# Side-chain swaps in an antibody Fv against a DUF6894 protein

A methionine set among acidic side chains marked the helical part of the site on the target, a DUF6894 domain-containing protein from the Rhizobium/Agrobacterium group. Hydrophobic strand residues and an acidic loop also contributed to this surface. All complexes were modeled, and every outcome was predicted from them rather than measured.

Target sequence: MPHYFFHLITADGTERDDEGINFPDLEKAKADAQSSLSEMASDDMAGGRATKYKGVEIADSQGNVVAKVNVNNSVN

Starting Fv: VH: QVQLVESGGGVVQPGRSLRLSCASSGFNFNSGGIHWVRQPPGKGLEWVAFIRLATDEKYYSDSVKGRFTISRDNSKNTVYLQMNSLRAEDTALYYCARDFPREWYAPTPAYWGQGTLVTVSS VL: EIVLTQSPSSLSASVQDRVTITCRASQVIRKRLAWFQQKPGKAPKLLIYAADKLRSGVPSRFRGSGSGTDFTLTISSLQPEDFATYYCQQSFSNQFTFGGGTKVDIK

Binder residues are marked HC (heavy chain) or LC (light chain) and numbered sequentially along each chain; unmarked residues belong to the target. Initially, HC Trp104 in CDR-H3 lay against Phe6, Ala33, Ser36 and Val56, while basic residues of both chains paired with Glu15, Glu19, Glu39 and Asp43. Each mutant was built from and compared with the reference, the best design up to that point.

## 1. HC N28S/D99S

The predicted effect of HC N28S/D99S was negative. HC Asn28 in CDR-H1 had rested against Ser35, whereas HC Asp99 in CDR-H3 had no consistent target partner. The mutant could not be placed reliably on the target, so contacts did not reveal which swap was responsible.

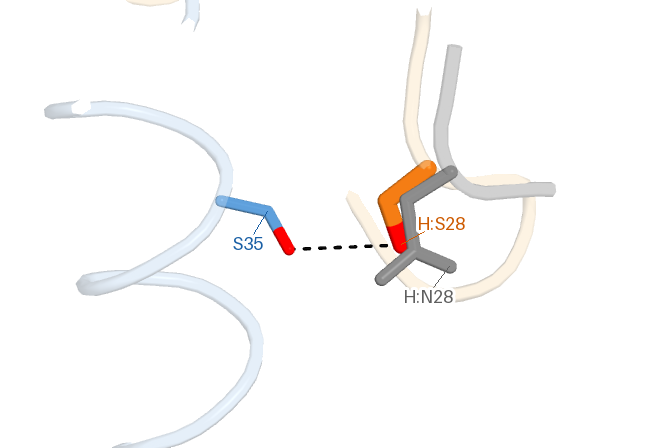
HC N28S near Ser35, with the old side chain in gray, the new one in orange and the target in blue. These views use one predicted model apiece and draw its polar contacts as dashes; some don't hold up in repeat predictions, and the text doesn't count them.

## 2. HC Y105K

HC Y105K was computed to be unfavorable. The CDR-H3 tyrosine had leaned on Asp17 and Glu19, and the lysine mutant had no well-defined binding position. Although a positive charge might seem suited to this acidic loop, it apparently could not replace the ring's broad nonpolar surface.

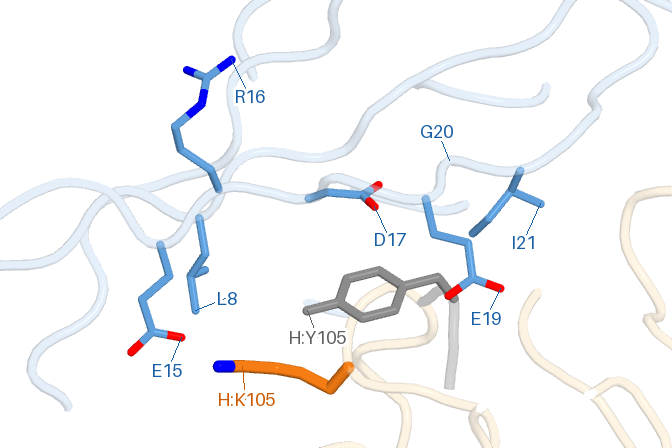
HC Y105K laid onto the earlier design's pose, near Glu15, Asp17 and Glu19.

## 3. HC Y105Q/LC S56K

Together, HC Y105Q/LC S56K were predicted to be harmful. The ring beside Asp17 and Glu19 was again removed, and lysine replaced a CDR-L2 serine that had grazed Asp44 and Arg49. No dependable complex emerged. The result was consistent with flexible polar side chains being poorly suited to HC 105, though the LC swap may have contributed.

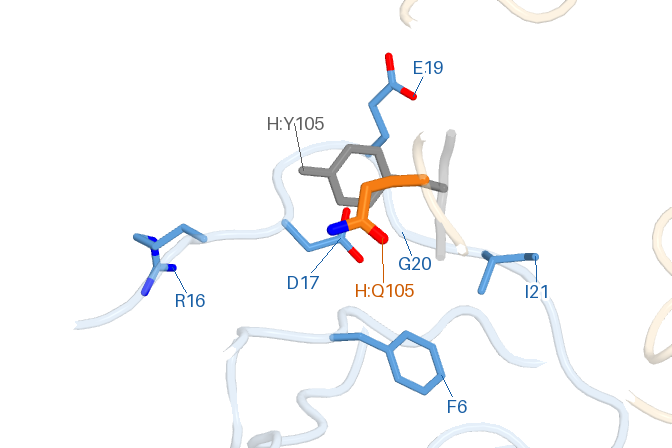
HC Y105Q with Asp17, Glu19 and Ile21 among the surrounding residues.

## 4. HC T55V/LC Q95P

For HC T55V/LC Q95P, the predicted effect was negative. HC Thr55 in CDR-H2 had only brushed Met1, Asn22 and Pro24, and LC Gln95 had made no lasting target contact. Proline might have distorted CDR-L3, but the mutant's placement was too uncertain to supply an explanation.

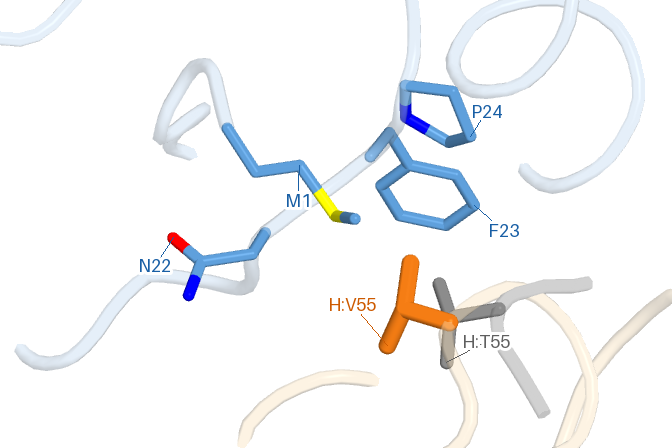
HC T55V beside Met1, Asn22, Phe23 and Pro24.

## 5. HC A54I/LC R30Q

HC A54I/LC R30Q was computed to be strongly favorable and became the reference. In CDR-H2, HC Ile54 kept alanine's contact with Phe23 and also reached Lys28, plausibly burying more nonpolar surface. In CDR-L1, LC Gln30 settled against Glu19, whereas arginine had skimmed Asp18. Hydrogen bonds also appeared from HC Asn28 to Ser35 and from HC Ser31 to Asp32. Neither swap was tested alone, so the gain belonged to the pair.

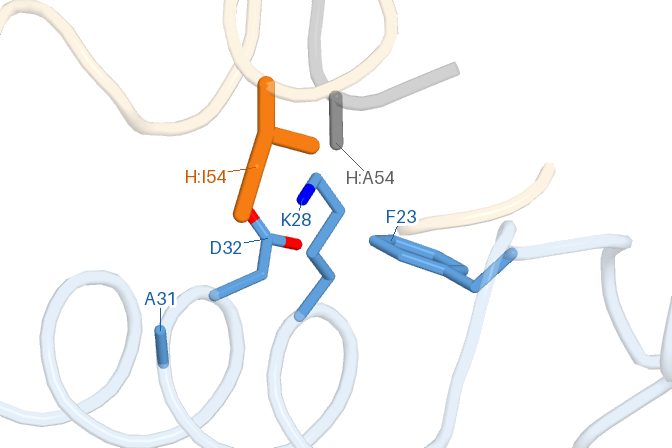
HC A54I with Phe23, Lys28, Ala31 and Asp32.

## 6. HC S31W/Y105L

The swaps HC S31W/Y105L were predicted to be helpful, and both were carried forward. HC Trp31 in CDR-H1 traded serine's hydrogen bond to Asp32 for packing along Lys28, Ala31 and Asp32. HC Leu105 met Met40, whereas tyrosine had faced the acidic loop. Both side chains plausibly suited the nonpolar parts of the helix.

The Fv also shifted, so neither swap could be credited separately. HC Arg52 and HC Glu57 gained hydrogen bonds to Asn22, while HC Asn28 left Ser35.

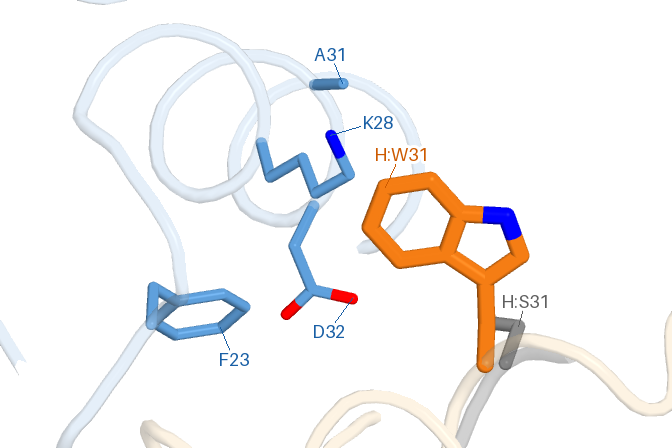
HC S31W near Lys28, Ala31 and Asp32, with the old binder laid onto the new pose.

## 7. HC P101W

HC P101W had a negative predicted effect. Proline in CDR-H3 had sat against Met40, while tryptophan covered Ser35, Ser36 and Glu39. Neighboring HC Arg102 lost its salt bridge to Asp32 and its hydrogen bond to Ser35, suggesting that the bulky ring displaced interactions worth more than its own.

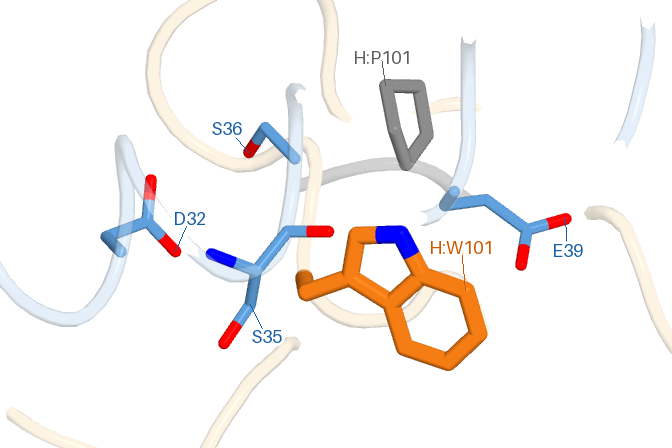
HC P101W near Ser35, Ser36 and Glu39, with the old binder laid onto the new pose.

## 8. HC R102N/LC F92G

The combination HC R102N/LC F92G was predicted to be severely harmful. HC Arg102 had formed salt bridges with Asp32 and Glu39; asparagine hydrogen-bonded to Asp32 and Ser36 but offered no charge. In CDR-L3, glycine kept little of phenylalanine's contact with Glu19, and LC Ser93 lost its hydrogen bonds to that residue. Losses at either acidic patch could have mattered.

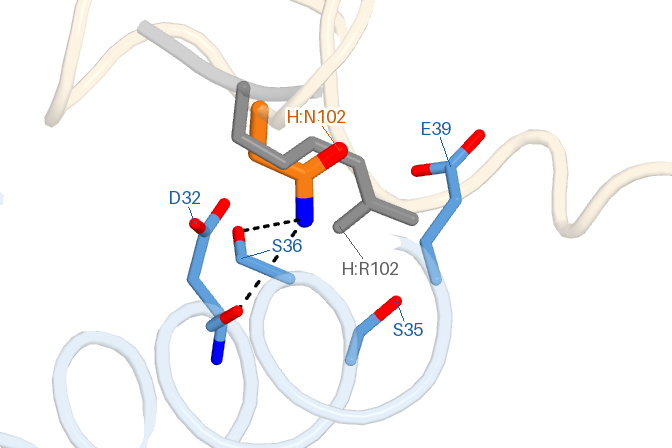
HC R102N among Asp32, Ser35, Ser36 and Glu39.

## 9. LC R55N

On its own, LC R55N was computed to be unfavorable. The CDR-L2 arginine had made a salt bridge with Asp43, which the shorter, neutral asparagine scarcely reached. The bridge from HC Arg102 to Asp32 also disappeared. This end of the helix therefore seemed to prefer a long, positively charged partner.

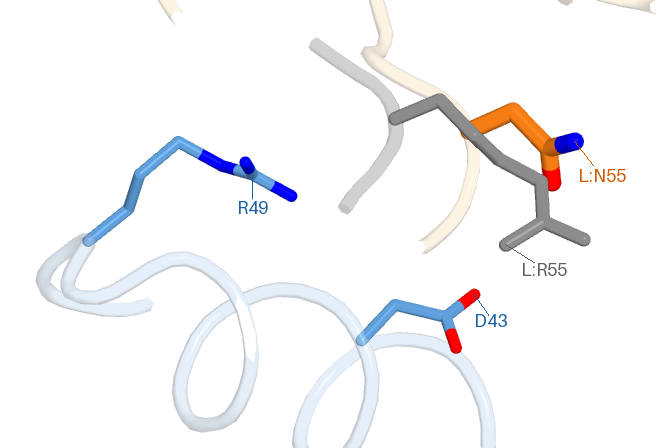
LC R55N next to Asp43 and Arg49.

## 10. HC E57D

The predicted effect of HC E57D was strongly negative. Glutamate in CDR-H2 had hydrogen-bonded to Asn22, but aspartate, one methylene shorter, found no stable partner. HC Arg52 also lost its bond to the Asn22 backbone. Because the charge was unchanged, reach was probably the deciding property.

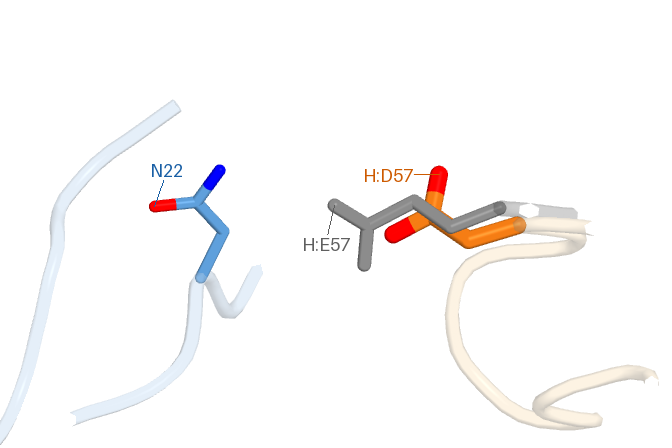
HC E57D shown with Asn22.

## 11. LC K53N

LC K53N was computed to be favorable, and this mutant became the reference. The CDR-L2 lysine had formed a salt bridge with Glu15 and touched Met40 and Tyr53. Asparagine instead nestled against Lys52 and Tyr53, hydrogen-bonding to both. HC Trp104 and HC Leu105 gained contact with Leu8, although the tryptophan lost Val56 and its bond to Ser36. A neutral amide may have suited the neighborhood of Lys52 better than another positive charge.

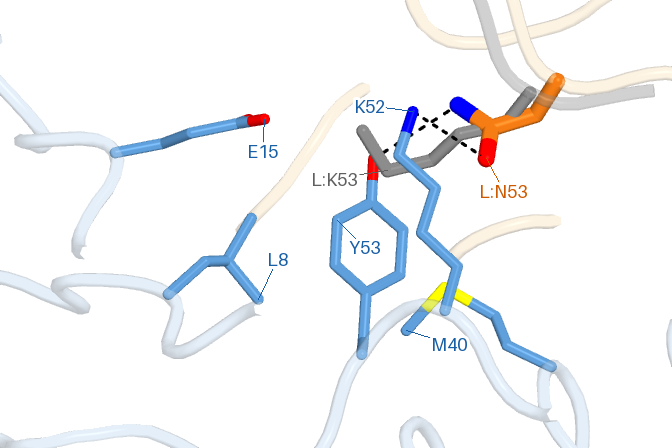
LC K53N with Glu15, Met40, Lys52 and Tyr53.

## 12. HC F100L/LC Y49D

HC F100L/LC Y49D was computed to be highly unfavorable. HC Phe100 in CDR-H3 had spanned Glu39, Met40 and Asp43, whereas leucine merely grazed Glu39. The framework residue LC Tyr49 had also covered Met40, and aspartate made no persistent contact. HC Arg102 switched from Asp32 to Asp43. Stripping two rings from around the methionine was a likely cause, although the swaps were not separated.

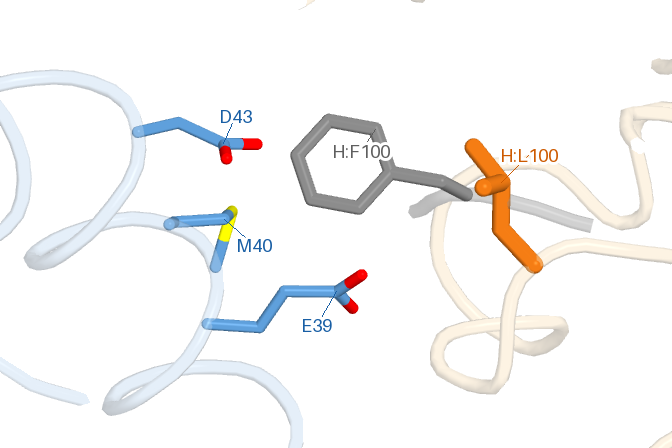
HC F100L beside Glu39, Met40 and Asp43.

## 13. HC G32F/LC D52T

The mutant HC G32F/LC D52T showed a negative predicted effect. In CDR-H1, phenylalanine only exchanged glycine's faint contact with Asp32 for one with Glu39. In CDR-L2, threonine reduced a salt bridge with Lys52 to a hydrogen bond. The lost charge, the added bulk or both may have outweighed a new bridge between HC Arg98 and Glu39.

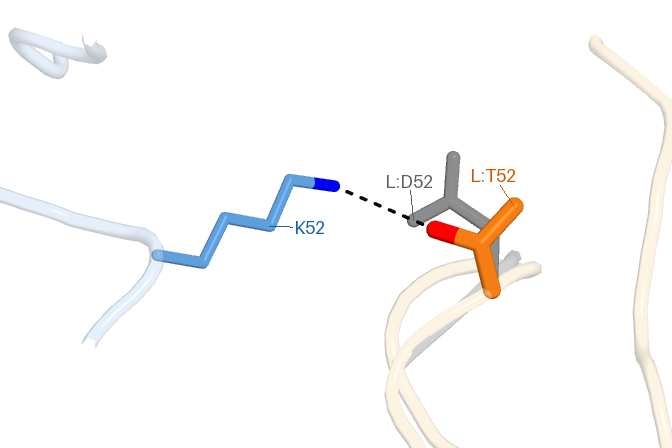
LC D52T shown with the target's Lys52.

## 14. HC L105Y/LC S93Q

HC L105Y/LC S93Q was predicted to be harmless but no improvement, so the reference stood. Tyrosine kept leucine's contacts with Leu8 and Met40, leaned on Tyr53, and hydrogen-bonded to Glu15 and Tyr53. In CDR-L3, LC Gln93 retained the backbone bond to Glu19 but lost serine's side-chain bond. These changes may have canceled, or each may have mattered little.

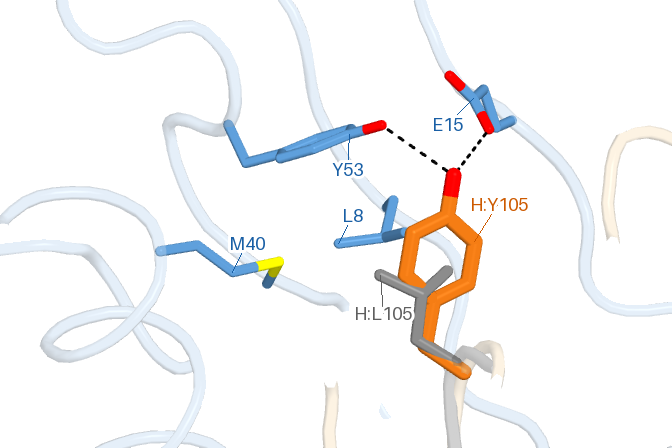
HC L105Y among Leu8, Glu15, Met40 and Tyr53.

## 15. HC L105W

The computed effect of HC L105W was neutral, and the swap was not kept. Like leucine, tryptophan lay against Leu8 and Met40, and it extended to Tyr53 as well. Leucine apparently already supplied the useful hydrophobic contact.

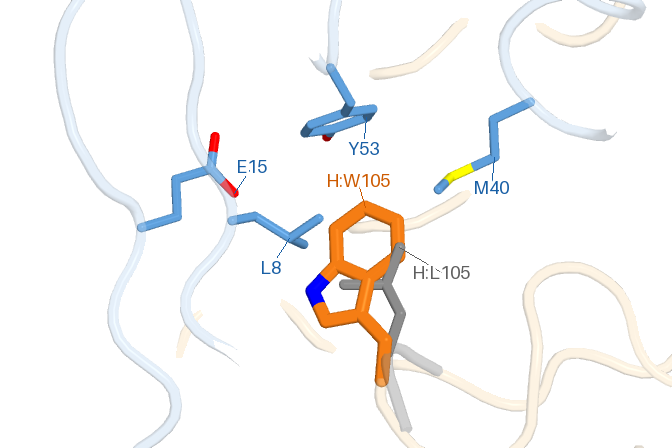
HC L105W with Leu8, Glu15, Met40 and Tyr53.

## 16. HC W104V/LC S56T

HC W104V/LC S56T was predicted to be neither helpful nor harmful, leaving the reference in place. Valine still contacted Phe6, Leu8, Ala33 and Ser36 but gave up Met40 and the hydrogen bond to Asp32. LC Thr56 kept the backbone bond to Asp43 while losing the side-chain bond and contact with Ala46. A smaller hydrophobic residue thus seemed adequate at HC 104, at least in this pairing.

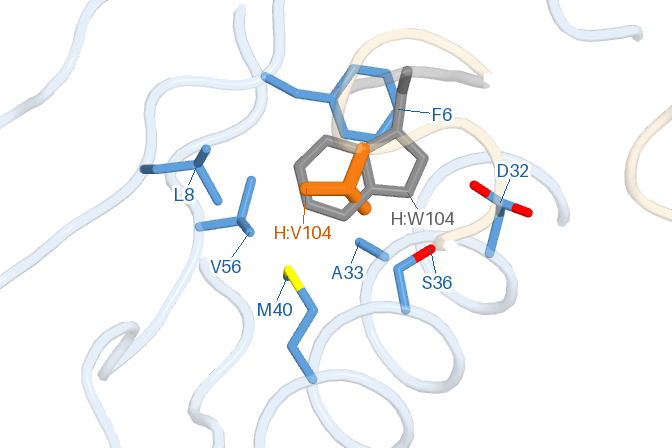
HC W104V near Phe6, Leu8, Asp32, Ala33, Ser36 and Met40.

## The final design and the target's preferences

The best design was mutant 11, carrying HC S31W/A54I/Y105L and LC R30Q/K53N. Its predicted binding was far more favorable than that of the starting Fv, and its interface was modeled with confidence.

Final Fv: VH: QVQLVESGGGVVQPGRSLRLSCASSGFNFNWGGIHWVRQPPGKGLEWVAFIRLITDEKYYSDSVKGRFTISRDNSKNTVYLQMNSLRAEDTALYYCARDFPREWLAPTPAYWGQGTLVTVSS VL: EIVLTQSPSSLSASVQDRVTITCRASQVIQKRLAWFQQKPGKAPKLLIYAADNLRSGVPSRFRGSGSGTDFTLTISSLQPEDFATYYCQQSFSNQFTFGGGTKVDIK

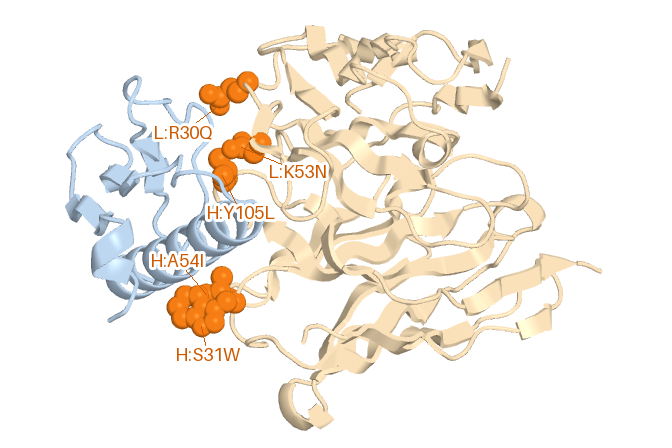
The whole final complex, with the target in pale blue, the binder in pale orange and side chains that differ from the start as orange spheres.

The predictions favored a hydrophobic center, with rings at HC 100 and LC 49 and proline at HC 101 around Met40. Nonpolar bulk suited HC 104 and HC 105 near Leu8, where exact size seemed less important. Tryptophan at HC 31 and isoleucine at HC 54, each introduced alongside another swap, extended the packing toward Lys28.

Around this center, the predictions favored polar side chains matched in charge and length: arginine at HC 102 for Asp32 and Glu39, arginine at LC 55 for Asp43, glutamate at HC 57 for Asn22, and aspartate at LC 52 with asparagine at LC 53 beside Lys52. They argued against shortening HC 57 or the two arginines, crowding HC 101, removing both rings from Met40, and placing a flexible polar side chain at HC 105.